# Shaping a minibinder against an HK97 gp10 family protein

The target is a phage protein of the HK97 gp10 family from Nostocales, possibly a single domain of it.

Target sequence: MFSYHIKTSGPIFEKRGIVKQILSGALEETADWAQNRIKNLTPVKTGRLKAGWVISATKSAIRVDNPTLYAPFVEKRVGMVSKTVPDVQEKLIANAQKLIKSKVQ

The site combines an exposed strand edge with neighboring helices and loops. The starting binder, 83 residues long, lays its first strand along that edge and its first two helices beside the target's helices.

Starting binder: EKKSSYSFLKFNFEFANLLIMFLILEVLPDDEIEDLVADNSDIFSDDQLKIIYKFIKLDKSERKKIVKMFLKTNIPKIFYISQ

All structures and outcomes here come from computation, so every effect on binding is a prediction, not a measurement. Each round mutates the incumbent, the best design so far, and is compared with it. Mutations always refer to the binder.

## The first strand and the helices beside it

Round 1 makes F13Y in the loop after the first strand. Binder F13 rests against target L27, V88 and L92, with a backbone hydrogen bond to S60. The variant ranks about the same, and the incumbent stays. Y13 lies against target L23, K59 and S60 instead. Its hydroxyl may suit the greasy patch poorly, but the move has no evident net cost.

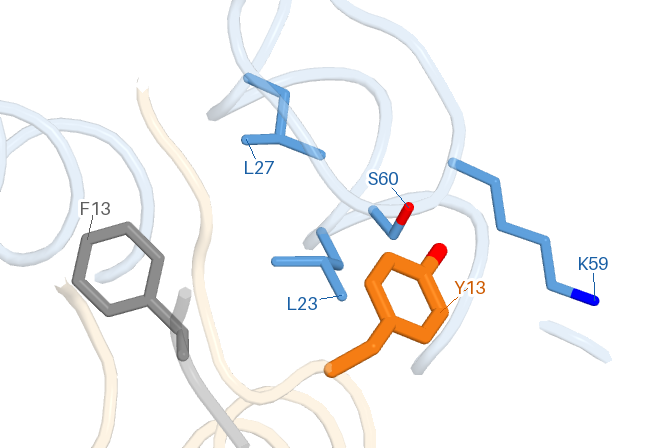
F13Y near target L23, L27, K59 and S60, with the old binder laid onto the new pose, the old side chain gray, the new one orange and the target's residues blue. Each close-up shows one of several predicted models, with close polar atoms joined by dashes; the text goes by what most predictions agree on, which may be fewer bonds.

Round 2 tries F11W/N12V/N40Y. On the binder's strand, F11 pairs with target I62 and touches V85 and V88, while N12 hardly reaches the target. Binder N40, in the second helix, hydrogen-bonds to the backbone of target K15, G17, I18 and V19. This design ranks far worse. No reliable pose emerges, so new contacts cannot be read. Tryptophan may be too bulky, and tyrosine cannot reproduce an amide's hydrogen bonds, but neither is tested alone.

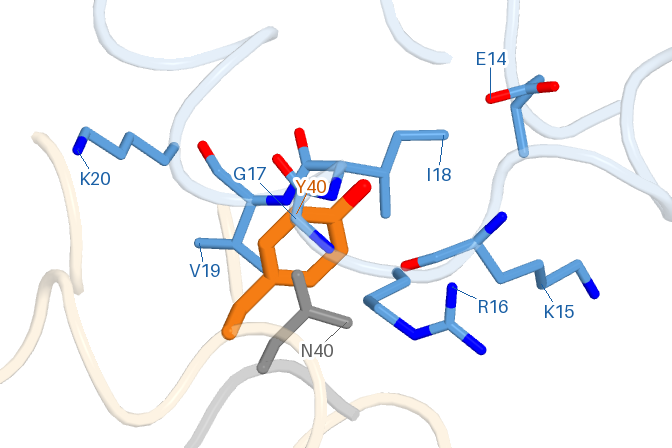
N40Y beside target residues E14 to K20, with the variant laid onto the earlier design's pose.

Round 3 pairs L36T/I78F. Binder L36, in the second helix, leans on target K15, and I78, in the second strand, on target V85. The ranking holds level. T36 only grazes K15, and F78 moves over to target V81. Both positions appear to have some latitude.

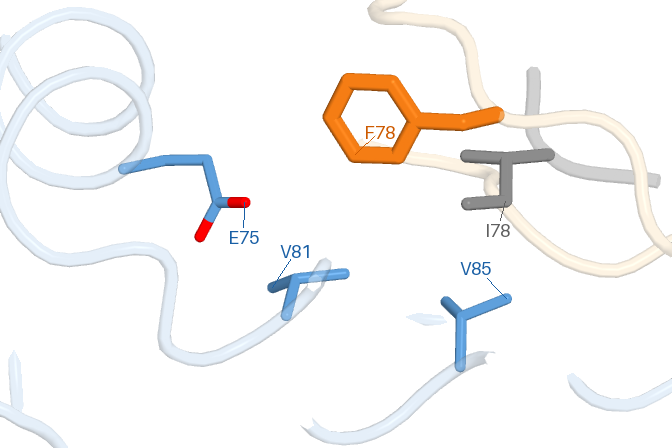
I78F with target E75, V81 and V85.

Round 4 makes L23Q in the first helix, where the leucine meets target I100. The change ranks worse. Q23 hydrogen-bonds to target Q97, but binder I20 loses target V19 and I22 while gaining A96. An exposed hydrogen bond probably cannot repay the loss of hydrophobic packing between helices.

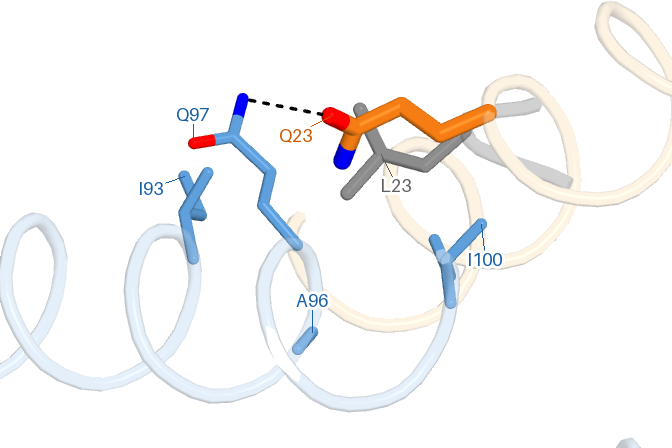
L23Q with target I93, A96, Q97 and I100.

Round 5 combines F8I/L23F/N40Q. Binder F8 pairs with target V64 and sits among W53, P72, E75 and V81; binder L23 and N40 have the contacts already described. The design ranks alongside the incumbent, which is kept. The pose shifts, and I8 now pairs with target I62 and touches V85. F23 covers target I93, Q97 and I100, while Q40 keeps a hydrogen bond to the backbone of target V19. Preserving each position's chemistry may be what makes the rearrangement tolerable.

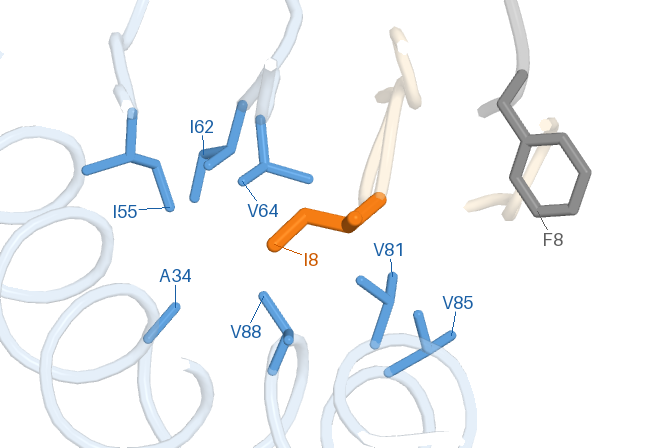
F8I near target I62, V64, V81 and V85, with the old binder laid onto the new pose.

Round 6 tests F11N/I43L. Binder F11 lies on target I62, V85 and V88, and I43, in the second helix, on target V19 and K20. The pair ranks worse. In a shifted pose, L43 keeps both partners, but N11 finds no lasting contact. The likelier cause is a polar amide facing a hydrophobic groove.

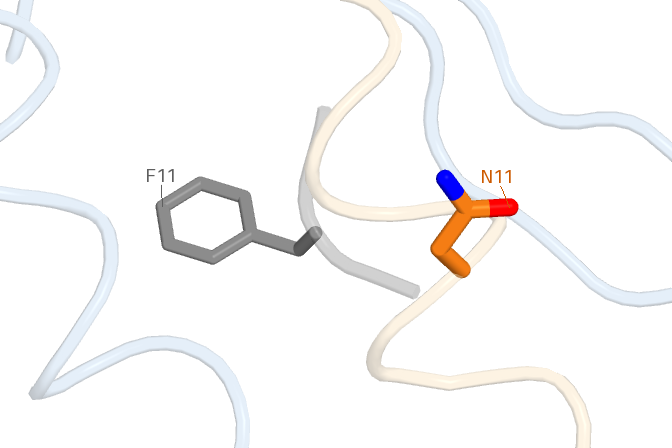
F11N, with the old binder laid onto the new pose and no target residue close enough to be drawn.

## The strand edge and the loops at either end

Round 7 introduces S7Y/L9A. Binder S7 hydrogen-bonds to target R63 and D65, while L9 pairs with target V64 and touches V81. The result ranks better and becomes the incumbent. Y7 reaches target W53, P72, E75 and V81, the patch F8 first occupied, and forms a backbone hydrogen bond with N66. A9 keeps the strand pairing. The ring may bury more surface while alanine relieves crowding, though their shares cannot be separated.

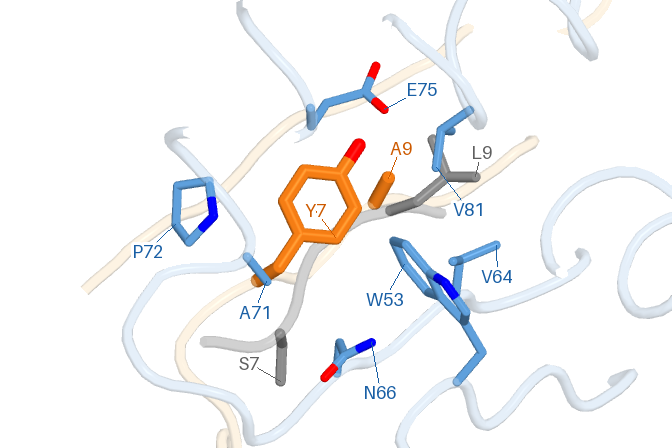
S7Y/L9A with target W53, V64, N66, P72, E75 and V81.

Round 8 makes F11I/F13W/A16P. Binder F11 now touches target I62, V81, V85 and V88, and F13 touches L27, S60, I62, V88 and L92. Binder A16, at the start of the first helix, just brushes target L23. This variant ranks better, and all three mutations are carried forward. I11 stays paired with target I62 and contacts V64 and V88. W13 keeps the hydrophobic patch and adds a hydrogen bond to target Q89, and P16 settles against target L23. Each is plausible: isoleucine favors strands, indole offers both a broad face and a hydrogen-bond donor, and proline suits a helix's first turn.

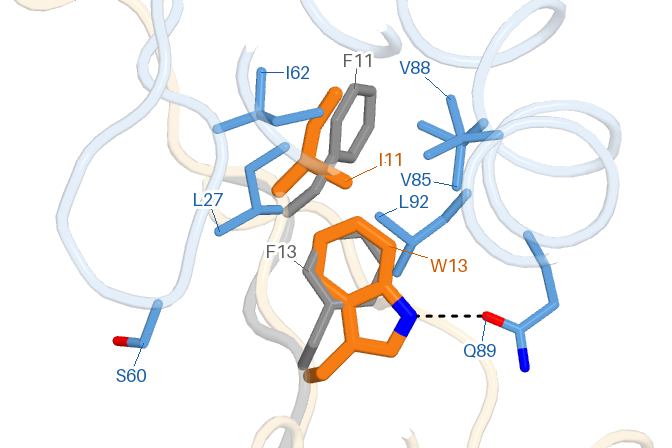
F13W and F11I with target L27, I62, V85, V88, Q89 and L92.

Round 9 tries W13Y/N17Y/I78M. Binder W13 spans target L27, A61, I62, V88 and L92 and bonds to Q89. Binder N17, in the first helix, and I78 make only glancing contact. The trio ranks worse. Y17 gains target V19, K20 and L23, and M78 meets V85, but Y13 gives up I62, V88 and the Q89 bond. Since tyrosine matched phenylalanine in round 1, the loss may reflect something tryptophan offers over both.

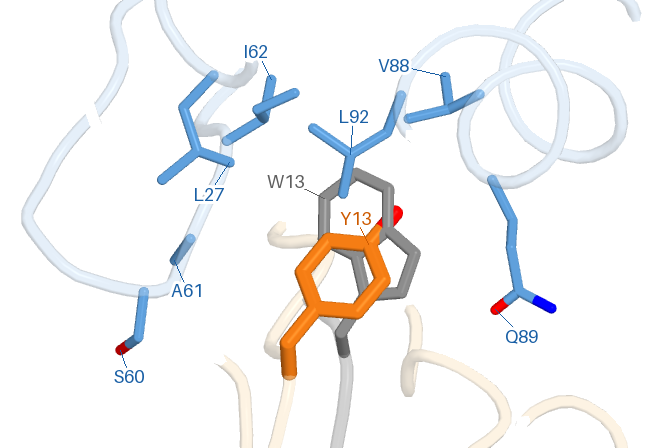
W13Y with target L27, S60, I62, V88, Q89 and L92.

Round 10 brings F8Y/L71M/Y80A. In this incumbent, binder F8 touches only target D65. Binder L71, in the fourth helix, rests on target I93 and bonds to Q89 through its backbone, while Y80, in the second strand, skims target S82. The ranking is essentially unchanged. Y8 turns to target R63, M71 keeps leucine's contacts, and A80 has no consistent partner. Little buried surface seems to be at stake in this pose.

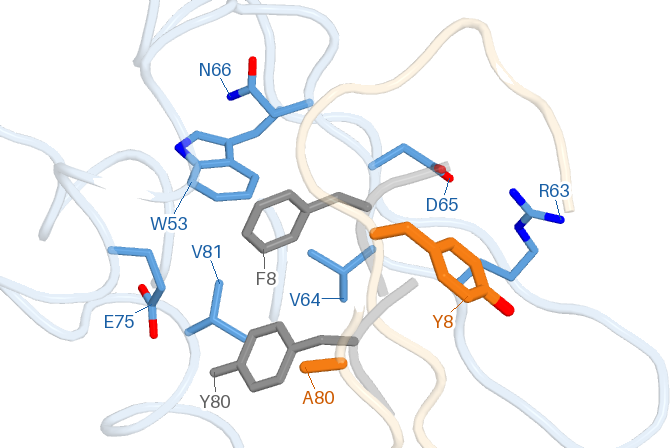
F8Y and Y80A with target W53, R63, D65, E75 and V81.

Round 11 makes Y6P in the loop before the first strand, where the tyrosine's backbone hydrogen-bonds with target N66. It ranks better and takes over as incumbent. P6 keeps that bond and also nestles against target N66 and P67. Proline restricts the backbone, so it may hold the entry to the strand in a shape ready to pair. As the only mutation, it can take the credit.

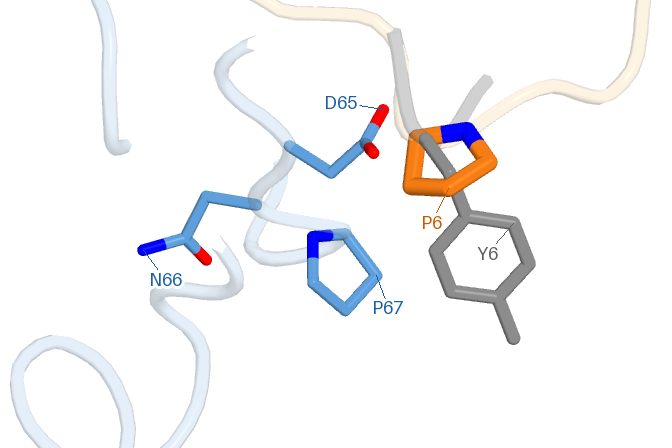
Y6P with target D65, N66 and P67.

Round 12 tests A9F/N12L. Binder A9 pairs with and touches target V64, and N12 sits at the fringe of target S60 and A61. The variant ranks worse. F9 adds target V81 and V85, and L12 engages S60 and A61. However, binder P6 loses its bond to target N66, Y7 leaves R63, and F8, which contacts W53 in this incumbent, loses it. Extra bulk may lever the start of the strand out of place.

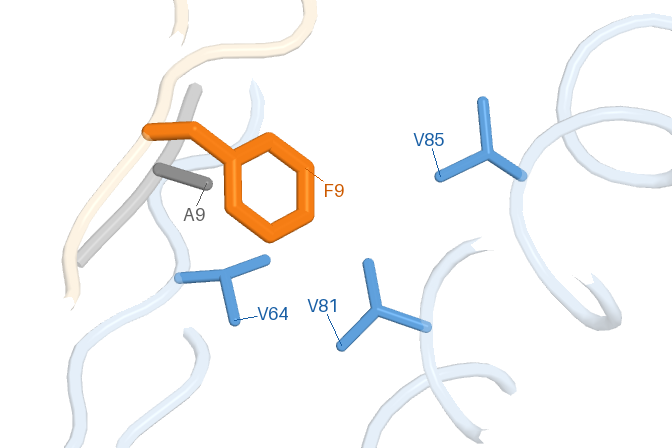
A9F with target V64, V81 and V85.

Round 13 pairs A9I/W13R. Binder A9 sits on target V64, and W13 covers target L27, I62, V88 and L92 while bonding to Q89. This one ranks far worse. R13 keeps the Q89 bond but abandons the hydrophobic patch, suggesting that the bond alone is insufficient. I9 reaches target V81, and the same three contacts at the start of the strand disappear. Both mutations could contribute.

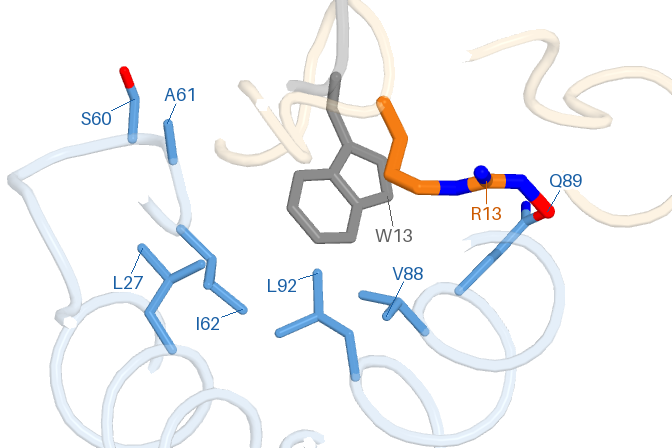
W13R with target L27, I62, V88, Q89 and L92.

## Around the rim of the interface

Round 14 combines F8Y/V27M/L36D. Binder F8 now lies among target W53, V64, D65, A71, P72 and E75. Binder V27, in the first helix, touches target Q105, and L36 touches K15. The combination ranks far worse. Y8 contacts only target R63, M27 moves to Q97, I100 and K101, and D36 forms no stable contact despite the nearby lysine. Binder N40 also loses its bond to target K15. F8Y was tolerated in round 10, so either it costs more once the ring is buried, or the other mutations are responsible.

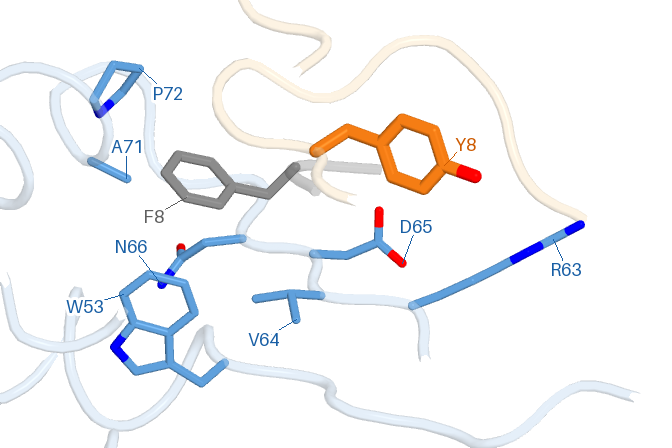
F8Y with target W53, R63, V64, D65, A71 and P72.

Round 15 makes L71A, at the leucine that rests on target I93 and bonds to Q89. The rank scarcely moves, and the incumbent remains. A71 loses I93 but keeps the backbone hydrogen bond. Together with round 10, this suggests the side chain matters little.

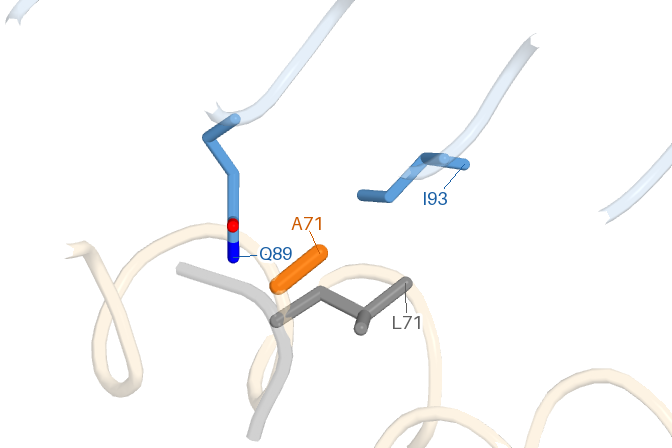
L71A with target Q89 and I93.

Round 16 tries K10Q/I20V. Binder K10, on the first strand, touches target A61, and I20, in the first helix, meets target V19, I22 and L23. The two designs rank about equally, so neither mutation is kept. Both new residues retain the old partners. Apparently the charge at position 10 is dispensable, and valine is large enough at 20.

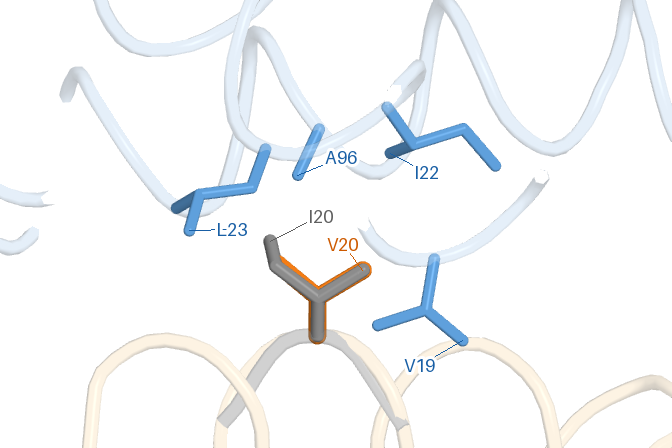
I20V with target V19, I22, L23 and A96.

Round 17 makes E32Q/I78E. Binder E32, in the second helix, lies at the edge of target I12, and I78 contacts target V81 and V85. The design ranks worse. Q32 remains peripheral, near target V104, and E78 keeps only V85. The N66, R63 and W53 contacts at the start of the binder's strand are lost again. A carboxylate beside two valines is a plausible cause, though the contacts do not explain that distant rearrangement.

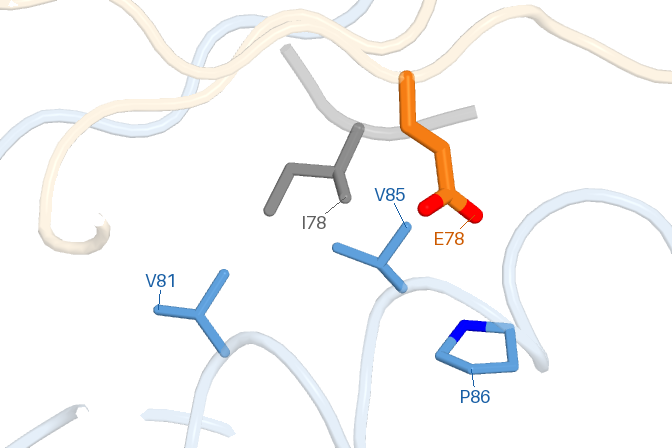
I78E with target V81, V85 and P86.

## What this target wants from a binder

The best design is the incumbent from round 11, carrying Y6P/S7Y/L9A/F11I/F13W/A16P. It ranks far better than the start, and its interface is predicted with confidence.

Final binder: EKKSSPYFAKINWEFPNLLIMFLILEVLPDDEIEDLVADNSDIFSDDQLKIIYKFIKLDKSERKKIVKMFLKTNIPKIFYISQ

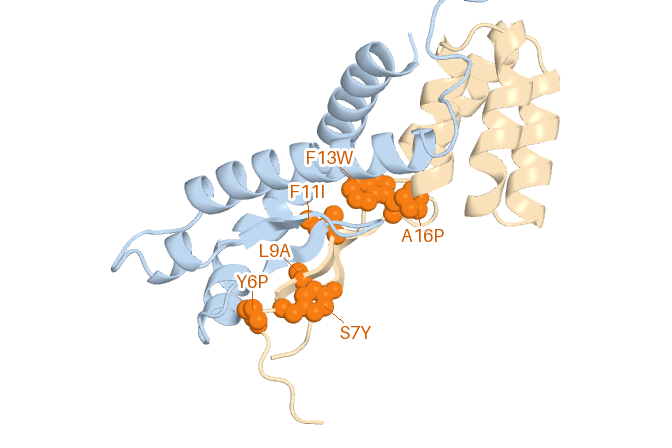
The whole final complex, with the target pale blue, the binder pale orange and the side chains that differ from the start as orange spheres.

The predictions favor a binder strand paired with target I62 and V64, entered through a proline at binder position 6 that meets target N66 and P67. They favor aromatics at binder 7 and 8; in the final model, Y7 lies on target R63 and F8 fills the patch around W53 and P72. Binder 9 does best small, 11 hydrophobic and of moderate size, and 13 as a tryptophan covering target L27, I62, V88 and L92 while bonding to Q89. Most of these preferences come from combined mutations and remain inferences.

On the helical side, the models favor hydrophobic residues at binder 20 and 23, accommodate proline at 16, and retain an amide at 40 against the backbone around target V19. Binder positions 10 and 71 appear forgiving. The predictions argue against a polar residue at binder 23 and, less directly, against bulk at 9, a polar residue at 11, charge at 13 or 78, and a large ring at 40. Added contacts seem to help only when the strand pairing and hydrophobic packing survive them.